A methionine on a β-strand of the target lay beneath two phenylalanines of the starting binder, with a tyrosine and an arginine on another strand nearby. The target was a FimD/PapC C-terminal domain-containing protein from Enterobacteriaceae, possibly represented here by a single domain, and the binder was a 118-residue nanobody. Every structure and every change in binding described here was a model's prediction, and nothing was measured.

Target sequence: VLLAVKMADGGIPPMGAEVMNSEGAVIGMVGQGGQVYARISTPSGSLLVRWGKGANRRCRVPYQFDMHSPENVIYLTTTCERK

Starting nanobody: QVQLVETGGGLVQAGGSLRLSCATSGFTGAPDFAGWYRQAPGKERELVASIILGIFINYADSVKGRFTISRDNAKNTISLEMNSLKPDDTAVYYCNIFDFNEPSKRNWGQGTQVTVSS

Here is the predicted structure of the unmutated complex.
Amino acid sequence: VLLAVKMADGGIPPMGAEVMNSEGAVIGMVGQGGQVYARISTPSGSLLVRWGKGANRRCRVPYQFDMHSPENVIYLTTTCERK
Amino acid sequence: QVQLVETGGGLVQAGGSLRLSCATSGFTGAPDFAGWYRQAPGKERELVASIILGIFINYADSVKGRFTISRDNAKNTISLEMNSLKPDDTAVYYCNIFDFNEPSKRNWGQGTQVTVSS
């Protein structure tokens, strides 16, 4: 799954930021341009994007995907919210 | 446990080229993530190039157009071809690989020193 994310202040997560599911497992990573690459097993949920310690170096991405085409990479633009 | 051995660093003049190699062991198949990082003195380790899910290649802005990452799954190696080197590229370079959704600990090799003189 491919997501393009922006934070509420207009910034983007840095390349190399880790993407975690709700269980704390690293399921992906941020590439260039704030793009999130992740292997997601559920059609909806929330991702944690983390690039350091503290609340100012993380944000969350709610997601919901249409699973009609399961073999294709899904591209979405969404907001990464500070929490 | 994945083992990582970086080679190919050295001293070069600005404008020169180097090719780094990363031998990986303890990992089979194509990784979800393969990447090269670097760390200069007094700075945090930064990702400079990656191959994600086998097909998505990404570069940090500071190296785009000059560095090329590749992976040879049959030889279990990751390469970084560095051209048009600048003094700002001076750092210890590290590789890493992993699959998403696997328990992971950060397991780093010794790195390879790249020094670019002006």
């Amino acid at each position: 799954v491919l997501l393009a994310v922006k934070m509420a202040d207009g910034g983007i997560p840095p390349m190399g930021a880790e993407v975690m599911n709700s269980e704390g497992a690293v399921i992906g990573m941020v590439g260039q341009g704030g793009q999130v690459y992740a292997r997601i097993s559920t059609p909806s949920g929330s991702l944690l994007v983390r690039w350091g310690k503290g609340a100012n170096r993380r944000c969350r991405v709610p997601y919901q995907f249409d699973m009609h085409s399961p073999e294709n990479v899904i591209y979405l633009t969404t907001t990464c919210e500070r929490k | 446990q994945v083992q990582l051995v970086e080679t190919g660093g050295g001293l070069v003049q600005a404008g020169g080229s180097l090719r780094l190699s990363c031998a990986t062991s303890g990992f089979t198949g194509a990784p979800d993530f393969a990447g090269w990082y670097r760390q200069a003195p007094g700075k945090e380790r930064e990702l400079v190039a990656s191959i994600i899910l086998g097909i998505f290649i990404n570069y940090a802005d500071s190296v785009k157009g000059r560095f090329t990452i590749s992976r040879d799954n049959a030889k279990n190696t990751i390469s970084l071809e560095m051209n048009s080197l600048k003094p700002d590229d001076t750092a210890v370079y590290y590789c890493n690989i992993f699959d998403f959704n696997e328990p992971s600990k950060r397991n780093w090799g010794q790195g390879t020193q790249v020094t670019v003189s002006s």

Residues are numbered sequentially along each chain, with no antibody numbering scheme. In the starting model, the binder's F33 and F98 covered that methionine, target M29, and binder F100 lay along target I27 and G28. From CDR2, I52 and F56 met target Y37, while N58 and Y59 formed hydrogen bonds to target Q32. Binder D32, E44 and R106 made salt bridges with target R39, R57 and E18, respectively.

At each step a script made one mutation in the incumbent, the best design up to that point, and the two were compared.

## Step 1: position 57

I to H at position 57 versus the incumbent: a tie in predicted binding. This CDR2 residue only grazed target Q32, whether as isoleucine or as histidine. With so little surface involved, exchanging a hydrocarbon for a polar ring probably offered little to gain or lose. The starting design remained the incumbent.

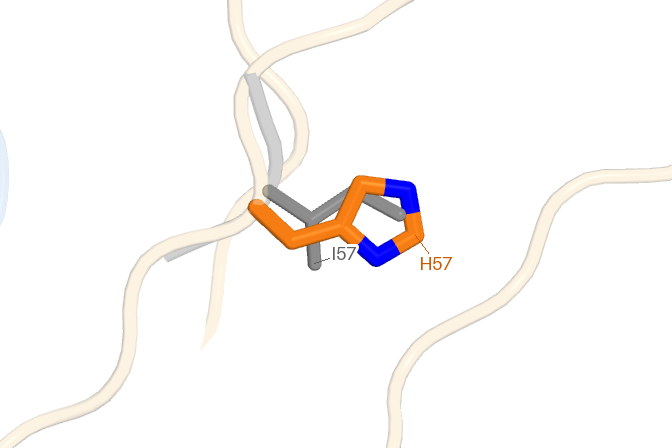
I to H at binder position 57, with the old side chain in gray and the new one in orange; target residues, blue in these close-ups, are too distant to be drawn here. Only one of the repeated predictions is pictured each time, with dashes for its possible hydrogen bonds; some don't hold up in repeat predictions, and the text doesn't count them.

## Step 2: position 58

Tried N to Q at position 58; binding to the target dropped, per the model. In CDR2, N58 had nestled against target M15, G31 and Q32 and formed a hydrogen bond to the Q32 backbone. The glutamine variant could not be placed reliably, so its contacts were unknown. Glutamine carries the same amide one carbon farther out, which suggested that the site needed this polar group at asparagine's shorter reach. N58 stayed.

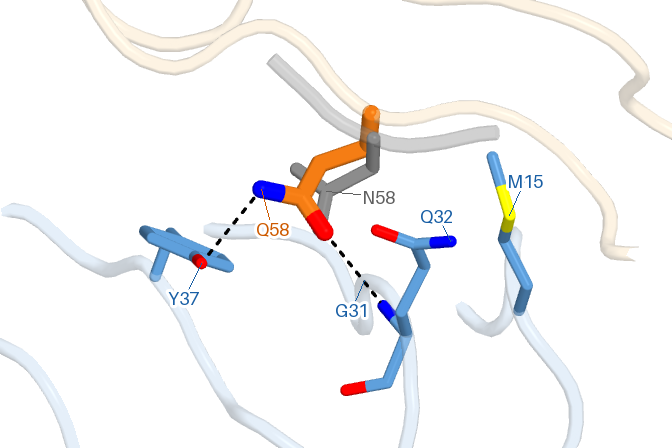
N to Q at binder position 58, shown with target M15, G31, Q32 and Y37.

## Step 3: position 53

Applied to this binder, L to M at position 53 was predicted to be neutral for binding the target. L53, in CDR2, had only brushed target R39, whereas the longer, flexible methionine reached target L2, Y37 and A38. The extra contact brought no clear benefit, so simply touching more of this patch appeared to be insufficient. The mutation was not kept.

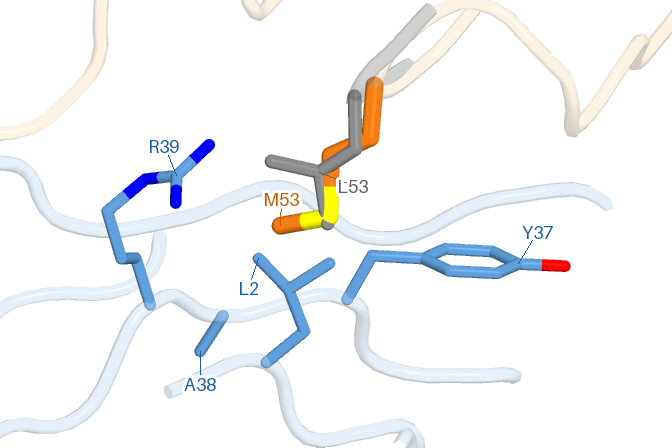
L to M at binder position 53, shown with target L2, Y37, A38 and R39.

## Step 4: position 33

F to Y at position 33 versus the incumbent: predicted advantage to the variant. Both rings rested on target M29 from CDR1, and the added hydroxyl made no identified hydrogen bond to the target.

The differences lay elsewhere. Binder L53 gained contact with target Y37 and A38, and binder I55 with target L2, while the backbone hydrogen bond between binder N101 and target V26 disappeared. The gain may therefore have come from a shift in how the loops sat in this particular design. The Y33 variant became the incumbent.

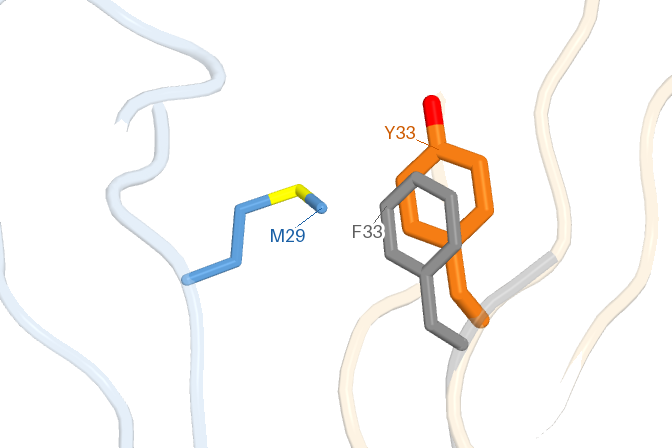
F to Y at binder position 33, shown with target M29.

## Step 5: position 32

Tried D to K at position 32; modelled binding to the target fell sharply. The CDR1 aspartate had formed a salt bridge with target R39, and with lysine the model found no dependable arrangement of the complex. The mutation both removed an attraction and put a positive charge where it could face the arginine. Repulsion was a plausible cause, though this step could not separate the two effects. D32 was retained.

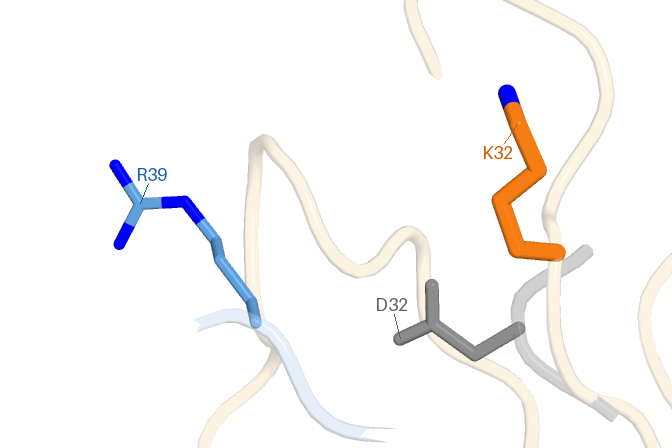
D to K at binder position 32, shown with target R39.

## Step 6: position 100

In this binder, F to S at position 100 was predicted to be highly detrimental to binding the target. The incumbent's F100, in CDR3, spread across target V26, I27, G28 and M29. The serine variant had no trustworthy docked position.

Glycine has no side chain, so target G28 can leave room for a ring to lie close to the strand between hydrophobic neighbours. A small, polar serine presumably could not cover that surface. The incumbent kept F100.

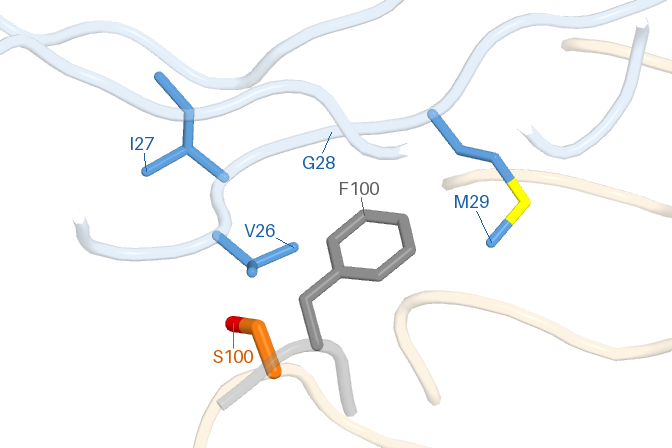
F to S at binder position 100, with the variant laid onto the earlier design's pose beside target V26, I27, G28 and M29.

## Step 7: position 53

L to Y at position 53 versus the incumbent: the variant had the advantage in predicted binding. By now L53 lay against target L2, Y37, A38 and R39. Tyrosine kept L2, A38 and R39, gave up Y37, and added a hydrogen bond to the backbone of target I27. Its rigid ring and terminal hydroxyl seemed to suit a patch that offered both nonpolar surface and an accessible backbone group.

The gain came even though binder D32 lost its salt bridge to target R39 and binder I55 lost contact with target L2. That bridge was apparently dispensable in this setting. Y53 was carried forward alongside Y33.

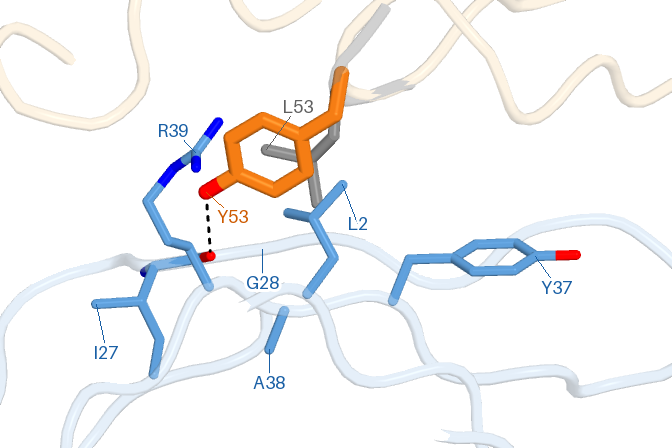
L to Y at binder position 53, shown with target L2, I27, G28, Y37, A38 and R39.

## Step 8: position 59

Tried Y to M at position 59; binding to the target weakened, according to the model. This CDR2 residue bonded to target Q32 through its own backbone, and methionine preserved that hydrogen bond. However, neighbouring binder N58 lost contact with target M15, while binder I55 regained target L2. The tyrosine ring may have helped indirectly by supporting the segment that carries N58. The incumbent kept Y59.

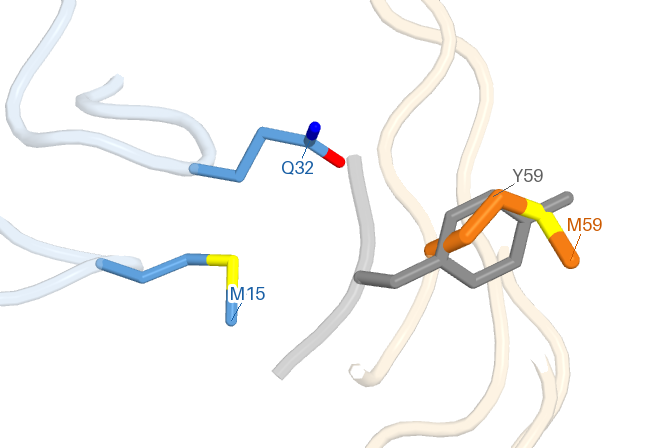
Y to M at binder position 59, shown with target M15 and Q32.

## Step 9: position 30

Applied to the incumbent, A to R at position 30 was predicted to be neutral for binding. Neither alanine nor arginine made lasting contact with the target from this CDR1 position. In this design the long, charged side chain was apparently accommodated without finding a partner. A30 stayed.

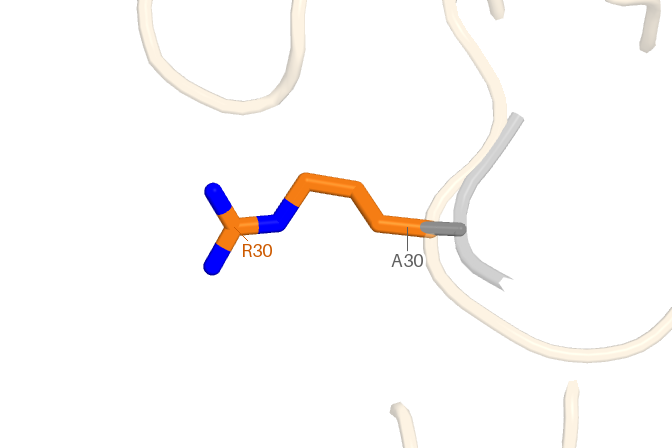
A to R at binder position 30, with no target residue close enough to be drawn.

## Step 10: position 55

I to L at position 55 versus the incumbent: even, by prediction. Both isomers skimmed target L2 and V73 from CDR2. Binder F56 lost its contact with target L2 at no evident cost. Moving the branch point of a hydrophobic side chain seemed to matter little at this edge of the interface, and the incumbent was unchanged.

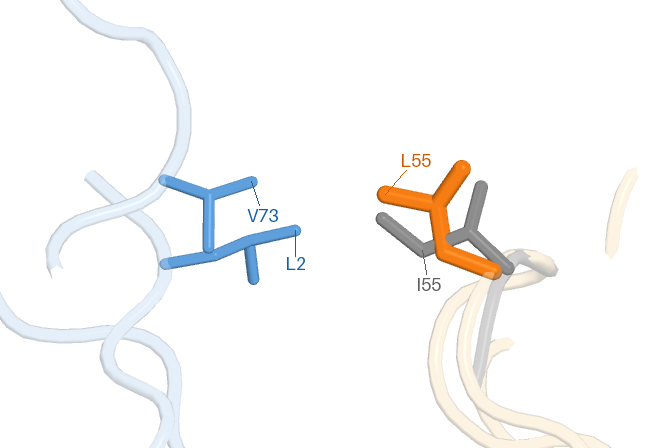
I to L at binder position 55, shown with target L2 and V73.

## Step 11: position 56

Tried F to L at position 56; predicted binding to the target dropped steeply. F56, in CDR2, had sat among target L2, A4, Y37 and V73, a largely nonpolar patch on the strands. With leucine, the model could not settle on a binding mode. Since leucine is also hydrophobic, the patch probably needed the size and flat face of the ring, perhaps especially against target Y37. F56 was retained.

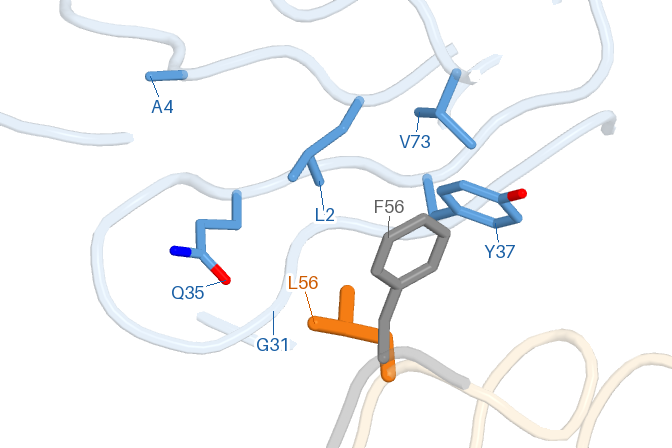
F to L at binder position 56, shown with target L2, A4, G31, Q35, Y37 and V73.

## Step 12: position 53

Y to M at position 53 was predicted to be detrimental to this binder's hold on the target. Methionine still touched target L2 and R39 but lost A38 and the hydrogen bond to the I27 backbone. Binder F56 also slipped from target A4 and V73, and binder F100 from target V26.

The D32 salt bridge to target R39 returned, along with binder F98's contact with target M29 and binder N101's backbone bond to target V26, but these did not make up the difference. Together with steps 3 and 7, this suggested that tyrosine supplied a shape and a hydrogen bond that neither leucine nor methionine could. Y53 stayed.

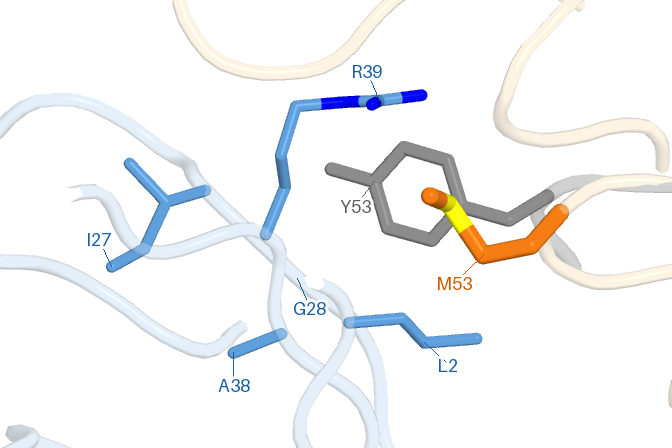
Y to M at binder position 53, shown with target L2, I27, G28, A38 and R39.

## Step 13: position 50

S to D at position 50 versus the incumbent: predicted advantage to the incumbent. The CDR2 serine lay just within reach of target M15, and aspartate made glancing contact with both M15 and M29. Methionines offer no compensating charge, so the likely cost was partly shielding a carboxylate from water without giving it a partner. The mutation was discarded.

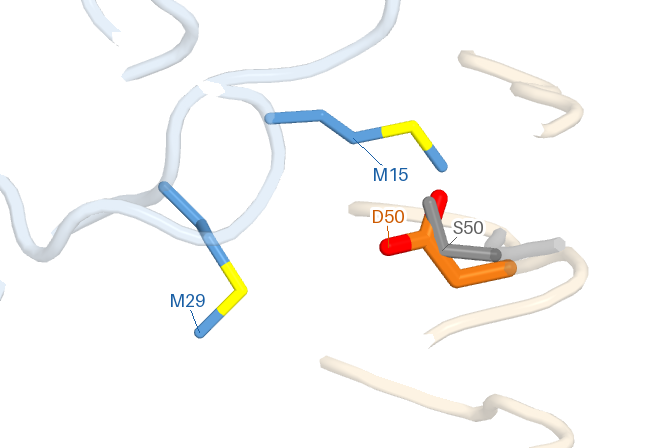
S to D at binder position 50, shown with target M15 and M29.

## Step 14: position 33

Tried Y to F at position 33; binding to the target rose, per the model. The ring stayed on target M29, and binder F98 regained its own contact with that methionine, while binder F56 lost target L2.

This reversed step 4, yet both directions had been favourable when tried. The difference in sequence was position 53, leucine then and tyrosine now, so the preference at position 33 appeared to depend on its surroundings. The contacts did not fully explain why. The design with F33 and Y53 became the incumbent.

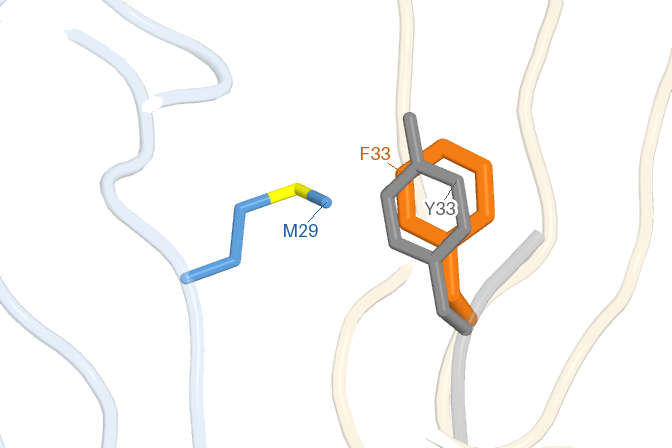
Y to F at binder position 33, shown with target M29.

## Step 15: position 30

Applied to this incumbent, A to R at position 30 was predicted to be strongly detrimental to binding. As before, neither side chain held a steady contact with the target. This time, though, binder I52 lost target M29, binder Y53 lost target A38, and binder F56 lost target A4.

The same mutation had been neutral in step 9, when position 33 was tyrosine. With F33, the arginine may have disturbed the seating of CDR2 indirectly, but its own contacts gave no explanation. A30 was kept.

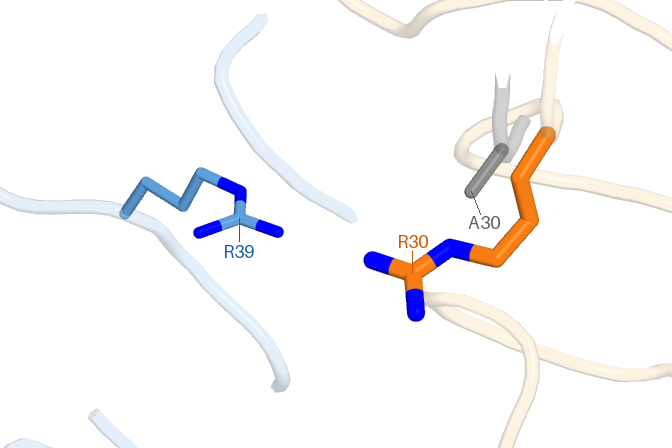
A to R at binder position 30, shown with target R39.

## Step 16: position 101

N to D at position 101 versus the incumbent: a large predicted advantage to the incumbent. Both CDR3 residues made only marginal contact with target V26, and the variant even gained a hydrogen bond from binder Y53 to the backbone of target R39. The contacts did not account for the loss. The new negative charge may have been unfavourable beside nonpolar V26, or may have unsettled the loop carrying F100. N101 stayed.

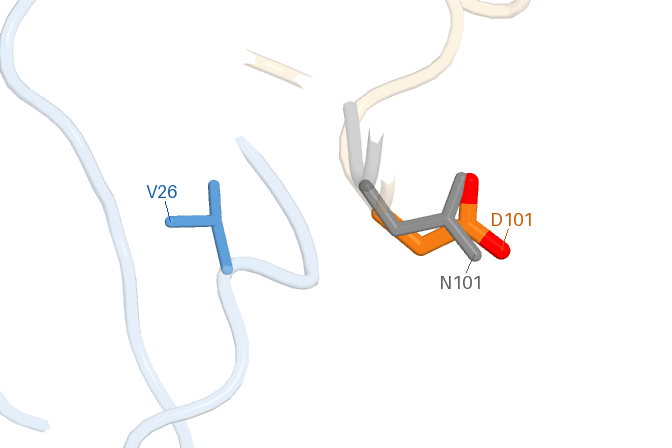
N to D at binder position 101, shown with target V26.

## Step 17: position 58

Tried N to M at position 58; computed binding to the target fell markedly. In this incumbent, N58 fitted against target M15, G31 and Q32, with hydrogen bonds to the Q32 backbone and to Y37. Methionine touched target G31 and Y37 but made neither bond. Binder Y59 also lost its backbone bond to target Q32 and binder F56 left target A4, although binder I55 gained target L2.

Read with step 2, this pointed to a site that needed both polarity and short reach, since glutamine offered only the first and methionine neither. N58 was retained.

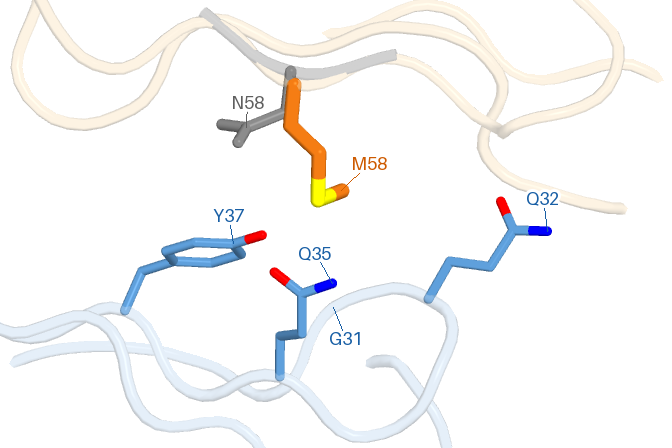
N to M at binder position 58, with the old binder laid onto the new pose beside target G31, Q32, Q35 and Y37.

## The final design

The best design overall was the incumbent from step 14. It was predicted to bind far better than the start, and its interface was modelled with confidence. Because position 33 had returned to phenylalanine, the only net mutation was L to Y at position 53.

Final nanobody: QVQLVETGGGLVQAGGSLRLSCATSGFTGAPDFAGWYRQAPGKERELVASIIYGIFINYADSVKGRFTISRDNAKNTISLEMNSLKPDDTAVYYCNIFDFNEPSKRNWGQGTQVTVSS

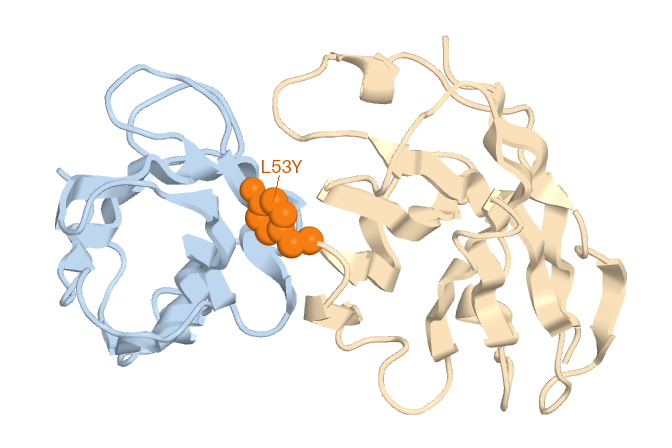
The whole final complex, with the target in pale blue, the binder in pale orange and the side chain that differs from the start as orange spheres.

## What the target wants

The predictions favoured aromatic side chains spread across the target's largely nonpolar strands. Binder F56 covered target A4, Y37 and V73, and binder F100 covered target V26 through M29. Leucine at the first position and serine at the second each caused a large predicted loss. Target M29 was also covered by binder F33, I52 and F98, with phenylalanine preferred over tyrosine at position 33 once Y53 was present.

They also favoured well-placed, uncharged hydrogen bonds. Tyrosine at binder position 53 combined contact with target L2, A38 and R39 with a bond to the target I27 backbone. Position 58 was best served by the short amide of asparagine, bonding to target Q32 and Y37, with binder Y59 beside it. Positions 55 and 57 tolerated the substitutions tried.

The predictions argued against longer side chains at binder position 58, methionine in place of Y53 or Y59, and aspartate at positions 50 and 101. They also disfavoured positive charge in CDR1, both lysine at position 32, near target R39, and arginine at position 30 in the final design. Extra contacts alone did not ensure better predicted binding, and the effect of a mutation could change when another residue did.